The target is bacterial 6-carboxy-5,6,7,8-tetrahydropterin synthase.

Target sequence: MEEIELSKTFGFEAAHFLPNVPEGHKCKRMHGHSFRFAVYLKGEIDPHTGWIMDFGELKSIVKPILDEHLDHYVLNDVPGLENPTSENIAVWLWNQLKPKLPLLDKITLYETCTSSCVYRGPKK

Starting nanobody, numbered sequentially along the chain: QLQLVESGGGLVQAGGSLRLSCTASGSTVAMGWFRQGPGKEREFVAVITWRRGRTYYVDSVKGRFTISRDNAKNTLYLQMNSLKSEDTAVYYCAAVSRSDIMQWYWGKGTRVTVSS

A model of the two together, with the target as the first chain:
């Protein structure tokens, strides 16, 4: 029984500002940003298909959430993202995706090429 | 190409009030005000978002300035009360378009002069 971790990277562009950072901080001003994140699924290989999940099906679940709520919007307008830090965006993404992706194991959000956060869901 | 036209600037005495307006030629996801005082860098003043009308202000204007918009007219307002000489600046309307989220569009600016 082989257990495999599968991942796919997604991206979106959005404007945001961080209302609770100190005065003078650059992120307190609204700015556009390219976000990338990776969705990780963990499960056993299906003995018939040889995969955990079709990557096309994974895309078809994730892409509409981005298109409807995040991509080319202001994140601060999204319910639950009034303070849209990388951490809060990762949690928001988990909450949208976990009901549709039972095998979801973690989300990694990359705000910059050198900065990321990882969310593995609520504590048990 | 999104165009922004400001109006309402002028000369006002300290303690007075002024209302700026800005009309956008197309759809926006956020609009705001920036200002540039003499010999200073352009600074953020206030922003309002399109879908839920969330606002944020620089601390120096909180309680004195109110940003608002009329979605039907695509018009942004800045009500400036209790004006101080430090508020003297060229005020710029700015907006973010949904079609190009990475680019700010800027108006030409309207001058506000606060005399003592």
């Amino acid at each position: 029984m082989e257990e495999i971790e599968l991942s796919k990277t997604f991206g979106f562009e959005a404007a945001h500002f961080l209302p609770n950072v100190p005065e003078g901080h650059k992120c307190k001003r609204m700015h556009g940003h390219s976000f990338r994140f990776a969705v990780y699924l963990k499960g056993e290989i299906d003995p018939h298909t040889g995969w955990i999940m079709d990557f096309g099906e994974l895309k078809s679940i994730v892409k509409p959430i981005l298109d409807e709520h995040l991509d080319h919007y202001v994140l601060n307008d999204v319910p639950g993202l009034e303070n849209p830090t990388s951490e809060n965006i990762a949690v928001w993404l988990w909450n949208q995706l976990k009901p549709k992706l039972p095998l979801l194991d973690k989300i990694t959000l990359y705000e910059t090429c050198t900065s990321s956060c990882v969310y593995r869901g609520p504590k048990k | 190409q999104l165009q922004l036209v400001e109006s309402g600037g002028g000369l006002v005495q300290a303690g007075g009030s002024l209302r700026l307006s800005c009309t956008a030629s197309g759809s926006t996801v956020a609009m705001g005000w920036f200002r540039q005082g003499p010999g200073k860098e352009r600074e953020f003043v206030a922003v309002i978002t399109w879908r839920r009308g969330r606002t944020y202000y620089v601390d120096s204007v909180k309680g004195r300035f109110t940003i608002s918009r009329d979605n039907a007219k695509n018009t942004l307002y800045l009500q400036m009360n209790s004006l101080k000489s430090e508020d003297t600046a060229v005020y710029y309307c700015a907006a973010v378009s949904r079609s190009d989220i990475m680019q700010w569009y800027w108006g030409k600016g309207t001058r506000v002069t606060v005399s003592s």

All structures and binding outcomes here are computed predictions, not laboratory measurements.

Is it worth making V29Y and R52Y in the binder? Probably not; binding is predicted to fall sharply. In the parent sequence, V29 rests against target V74, while R52 hydrogen-bonds with target D77 and touches P79. The candidate cannot be placed reliably on the target. A bulky ring may crowd one of these sites, but neither substitution is tested alone.

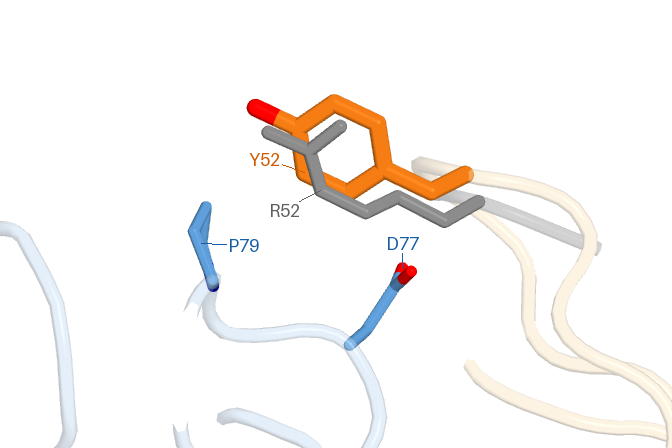
R52Y beside target D77 and P79, with the old side chain gray, the new one orange and target residues blue. The close-ups each come from a single predicted structure, whose polar contacts are dashed; the text follows the consensus of the predictions, so the two can differ.

Should we expect R51K, R54V, I101L and W104F to leave binding intact, or change it? Leave it roughly intact, by prediction, and the parent sequence stays. Binder K51 keeps the backbone hydrogen bond to target D77, L101 still meets target E13, A14 and H72, and F104 lies against target M30 without tryptophan's hydrogen bond. The salt bridge to target E82 passes from binder R54 to R52, which may offset the losses.

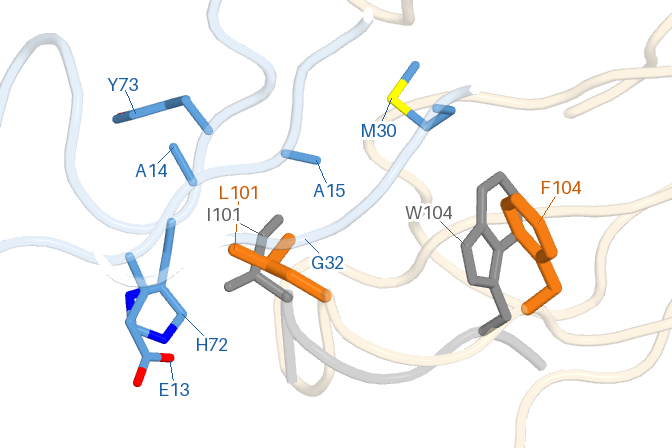
I101L and W104F with target E13, A14, M30 and H72.

Say we engineer R52L into the binder. Gain, loss, or no real change? No real change in predicted binding, and the substitution is not kept. Leucine gives up arginine's hydrogen bond to the target D77 backbone and its contact with P79, but its own backbone still bonds to D77. The arginine side chain therefore seems dispensable.

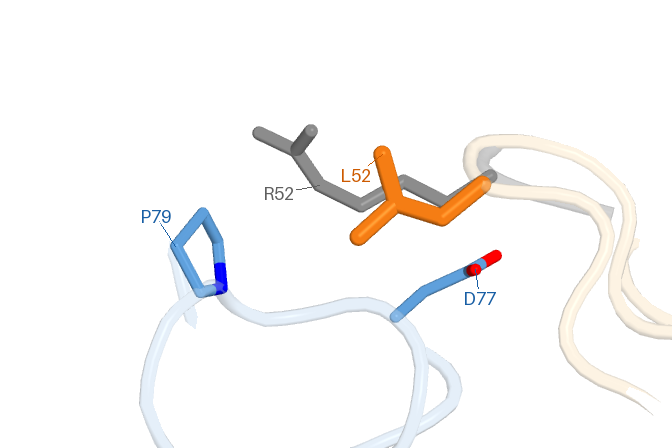
R52L next to target D77 and P79.

A candidate with W50H, R52V, G53R and R98Y binds about as well as the parent sequence: true or false? False; it is predicted to bind worse. Binder R98 hydrogen-bonds to target Y73 and the H72 backbone, whereas tyrosine merely leans on H72. Binder positions 51 and 52 also lose their backbone bonds to target D77, while 50 and 53 make little contact before or after. Either loss of polar anchoring could explain the decline.

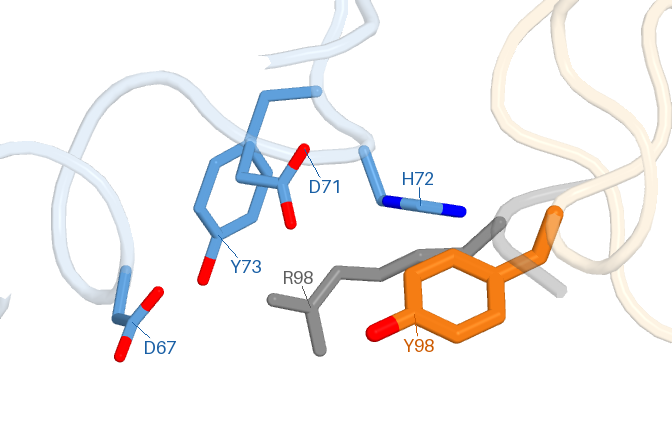
R98Y among target D67, D71, H72 and Y73.

Can you tell whether I101W in the binder damages the interface? Yes, predicted binding suffers badly. I101 nestles among target E13, A14, A15, H72 and Y73, and with tryptophan no dependable complex emerges. The space between that strand and loop is probably too tight for an indole ring.

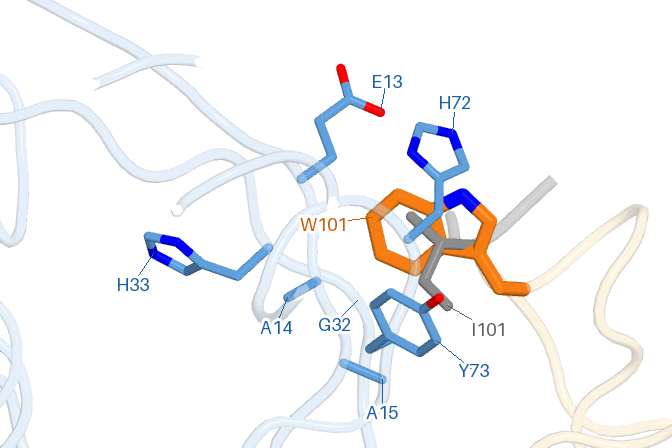
I101W amid target E13, A14, A15, H72 and Y73.

Would Y56V be worthwhile for the binder? Probably, yes; a gain in binding is predicted. Valine touches target F17 and K28 just as tyrosine does, and binder R54 picks up contact with target N76. A compact nonpolar group seems sufficient beside the phenylalanine ring, though such similar contacts hardly explain the gain. Y56V enters the parent sequence.

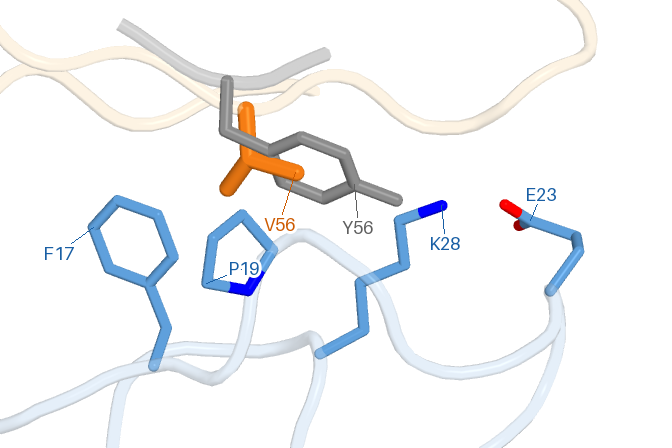
Y56V near target F17, P19, E23 and K28.

Will I101P in the binder leave binding as it is, or change it? Change it for the worse, the prediction says. Proline keeps target E13, A14 and H72 but no longer reaches A15 or Y73, and binder R54 loses its contact with target N76. The short ring may fill this site poorly or constrain the binder's loop.

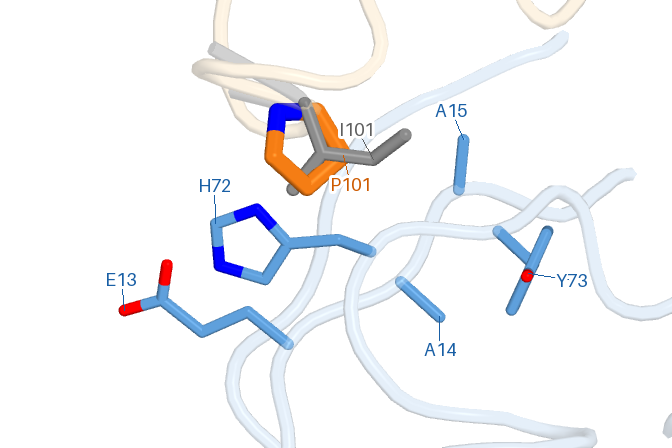
I101P with target E13, A14, A15, H72 and Y73.

Suppose we build V56P and V96I into the binder. Does binding rise, fall or hold? It is predicted to rise, and both substitutions join the parent sequence. V96 only grazes target M30, whereas the larger isoleucine settles against it. P56 retains target F17 but lets go of K28, and binder V47 loses F17. Better burial of the nonpolar methionine is a plausible reason, although the credit cannot be divided between the substitutions.

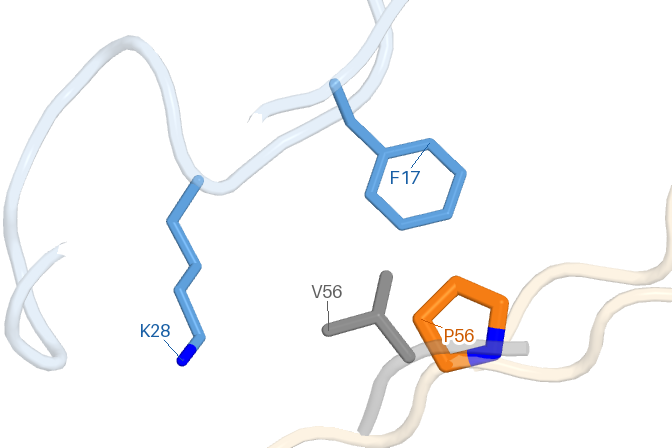
V56P beside target F17 and K28.

True or false: a binder with R98Y and W104M roughly matches the parent sequence? False; predicted binding is far weaker, with no trustworthy bound arrangement. The candidate removes the arginine that bonds to target H72 and Y73, along with the tryptophan that covers target M30 and bonds to its backbone. Methionine's side chain cannot donate that hydrogen bond. R98Y again accompanies a decline, but again in company.

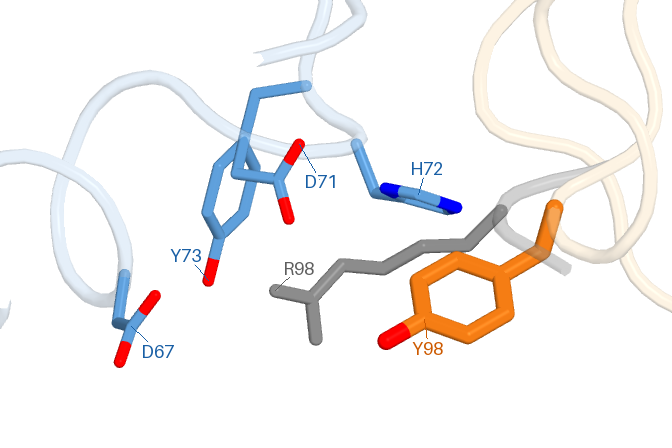
R98Y facing target D67, D71, H72 and Y73.

Do R52Y and I96M in the binder harm the interface? Yes, binding is expected to suffer. Y52 keeps the backbone bond to target D77 and adds P79, while M96 reaches beyond target M30 to A15 and H31. However, binder R98 loses its own backbone's bond to target H72, binder T49 sits less snugly against D77, and binder K62 approaches the similarly positive target K28. These indirect costs may outweigh the wider contact.

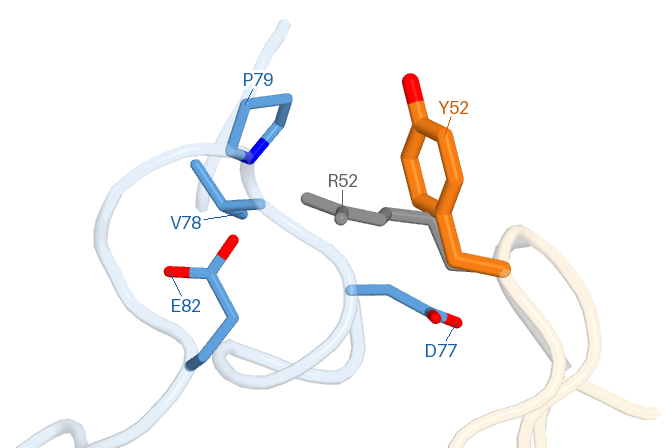
R52Y near target D77, V78, P79 and E82.

Consider A30I, T49D, G53K and I101G for the binder. Are they worth it? Probably not; predicted binding drops steeply, and the candidate finds no convincing position. In the parent sequence, A30 touches target M30, T49 hydrogen-bonds to target D77, and G53 skims it. Aspartate at 49 would likely repel D77, while glycine at 101 removes the side chain lying against target E13, A14, A15 and H72. Their separate effects are unknown.

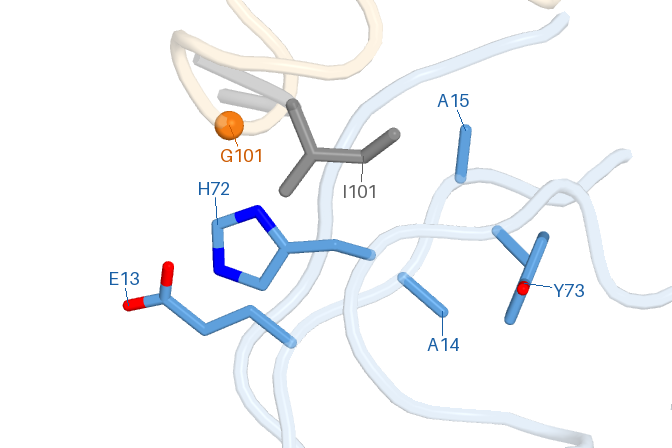
I101G laid onto the parent sequence's pose, with target E13, A14, A15 and H72.

Should T49K, R51K, R54E and S99N in the binder preserve binding, or alter it? Alter it, much for the worse by prediction, leaving no reliable structure to inspect. Binder T49 and R51 both grip target D77, while R54 and S99 barely reach the target. Lysine may be too long for position 49 despite its attractive charge, and E54 would put an acid near target D77 and E82. R51K, tolerated in an earlier combination, is a weaker suspect.

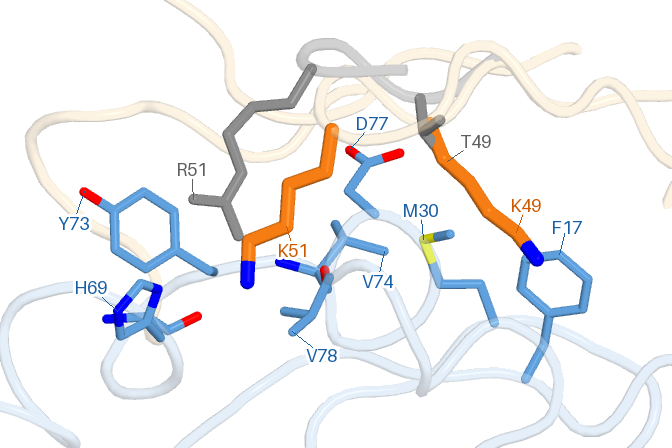
R51K and T49K laid onto the parent sequence's pose, with target Y73, V74 and D77.

Say we put I101P into the present parent sequence, which carries P56 and I96. Gain, loss, or neither? A large predicted loss. Proline again keeps target E13, A14 and H72 and misses A15. Binder T49 loosens against target D77, while binder M102 gains target S34. These modest shifts do not explain the size of the drop; proline's restricted backbone may contribute.

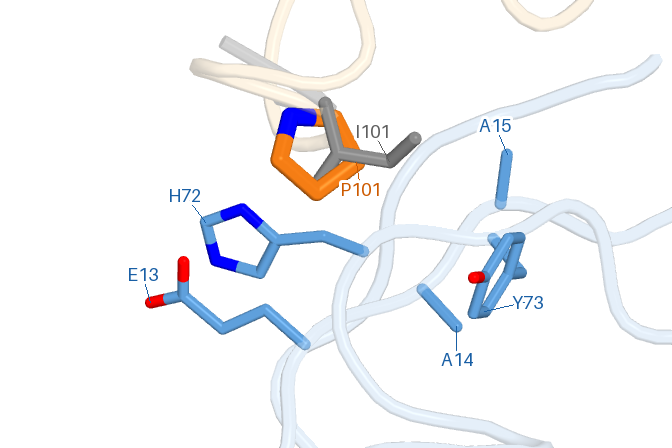
I101P against target E13, A14, A15, H72 and Y73.

With R52N and I101P, the binder holds the target about as well as before: true or false? False; it is modelled as binding far worse. N52 still touches target D77 but lacks the backbone hydrogen bond, and P101 again loses target A15. Since I101P alone causes a large decline in this parent sequence, it could well account for this one.

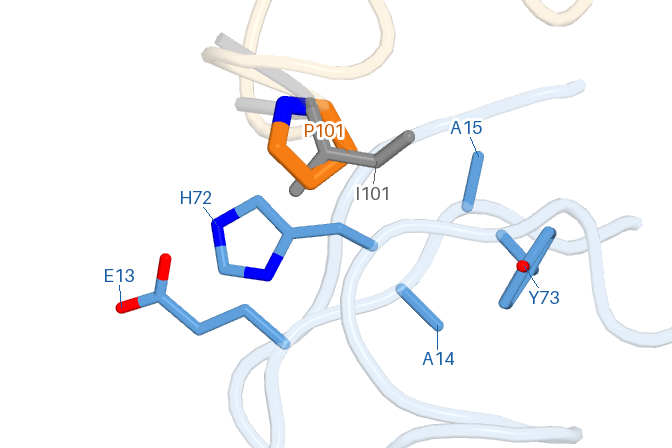
I101P alongside target E13, A14, A15 and H72.

Would you say A30W in the binder damages the interface? Yes, severely, according to the prediction. Alanine's methyl group sits against target M30, which binder V47, I96 and W104 also surround. The candidate has no credible docked structure, suggesting that this crowded spot cannot take a large ring.

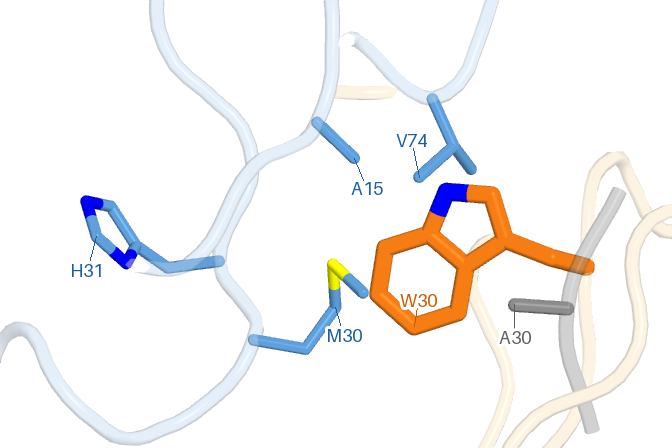
A30W among target A15, M30, H31 and V74.

Is there anything to gain from V47I, T49G, R51T and S99P in the binder? Probably not; binding is predicted to fall a long way, and the placement becomes uncertain. In the parent sequence, V47 meets target M30, T49 bonds to target D77, R51 lies along target Y73 and D77, and S99 brushes target H72. Glycine removes a hydroxyl, threonine removes a positive charge near an acid, and proline may bend the loop beside binder R98. Any of these could contribute.

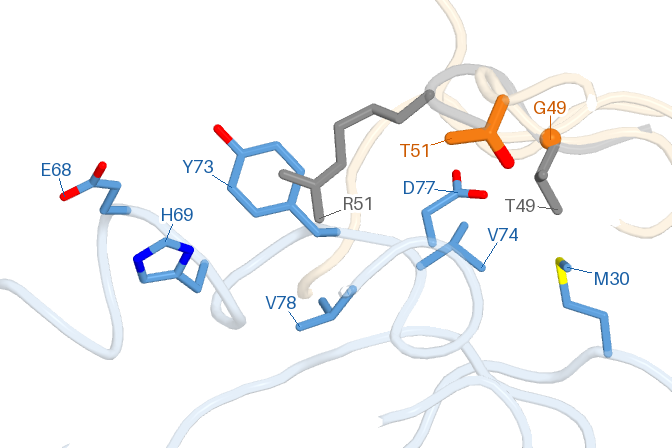
R51T and T49G laid onto the parent sequence's pose, with target Y73, V74 and D77.

Do you expect R54K and R98H in the binder to leave binding intact, or change it? Change it greatly for the worse, as computed, with no well-defined complex. Lysine preserves the charge at 54, which here only skirts target N76, D77 and E82. Histidine is shorter than arginine and mostly neutral, so it may miss the hydrogen bonds to target H72 and Y73. That makes R98H the likelier cause, though it is not isolated.

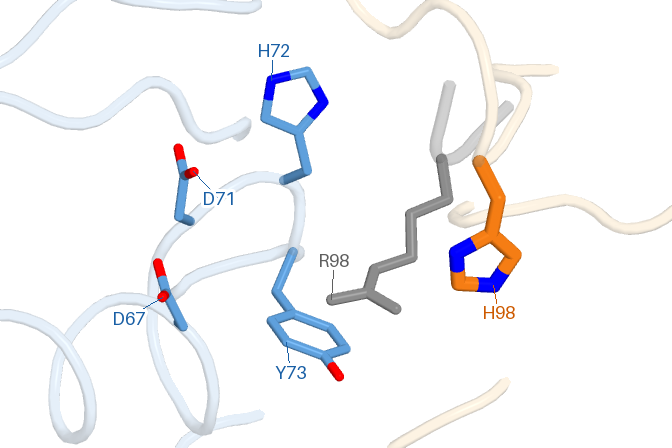
R98H laid onto the parent sequence's pose, with target D71, H72 and Y73.

Imagine the binder with R52N, P56Y, I96V and I101L. Stronger, weaker or unchanged? Much weaker, by prediction. N52 still bonds to target D77, Y56 and V96 still touch target F17 and M30, and L101 trades target A15 for a backbone bond with G32. Elsewhere, binder V47 loses target M30, binder M102 loses target E13, and the binder R98 backbone releases target H72. Undoing the earlier gains at 56 and 96 may be part of the cost.

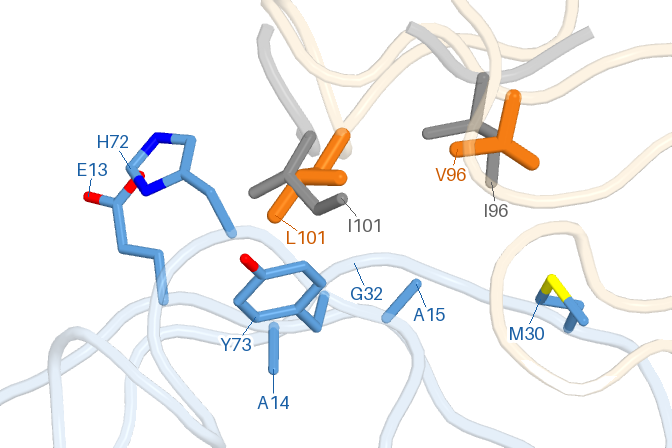
I101L and I96V with target E13, A15, M30, G32 and H72.

A binder carrying V29I, W50V, R52A and M102L about equals the parent sequence: true or false? False; it is predicted to bind better, and all these substitutions are kept. I29 adds target Y73 to the existing contact with V74. A52 preserves the backbone bond to target D77, which V50, like tryptophan, scarcely reaches. L102 covers target E13, G32 and H33 as methionine does, while binder I101 loses target A15. The added nonpolar contact at 29 may help, but no substitution can be singled out.

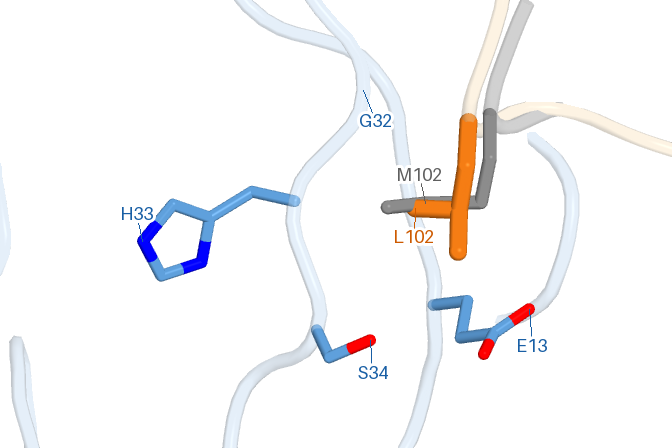
M102L beside target E13, G32, H33 and S34.

This candidate is the best overall, carrying V29I, W50V, R52A, Y56P, V96I and M102L. It is predicted to bind far better than the starting nanobody, with moderate confidence in the modelled interface.

Final sequence: QLQLVESGGGLVQAGGSLRLSCTASGSTIAMGWFRQGPGKEREFVAVITVRAGRTPYVDSVKGRFTISRDNAKNTLYLQMNSLKSEDTAVYYCAAISRSDILQWYWGKGTRVTVSS

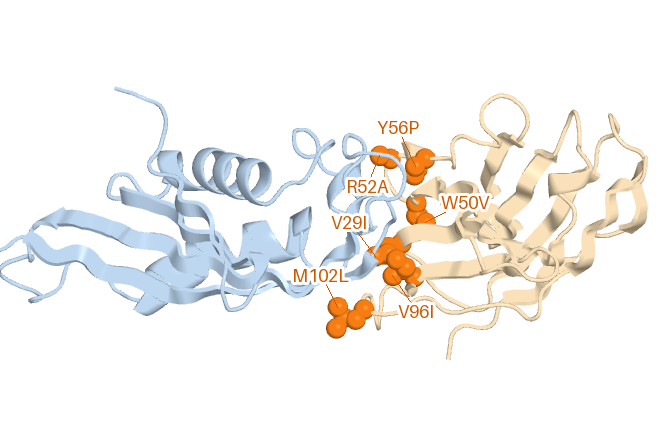
The whole final complex, with the target pale blue, the binder pale orange and side chains that differ from the start as orange spheres.

The predictions favor a binder that combines closely fitting nonpolar side chains with well-placed hydrogen bonds. Around target M30, that means a small A30, aliphatic V47 and I96, and W104 bonding to the methionine's backbone. Along target E13, A14, G32 and H33, they favor isoleucine at binder 101 with leucine or methionine at 102. Compact valine or proline suits binder 56 beside target F17, and isoleucine at binder 29 reaches target Y73 and V74.

The favored polar anchors are binder R98, against target H72 and Y73, and binder T49 with the backbones of 51 and 52, against target D77. The side chain at 52 can be as small as alanine. In the final model, binder R54 also bonds to the target N76 backbone and forms a salt bridge with E82.

The predictions most clearly disfavor tryptophan at binder 30 or 101 and proline at 101, each tested alone. They also argue against replacing binder T49 or R98, or placing acids near target D77 and E82, although that evidence comes only from combined substitutions.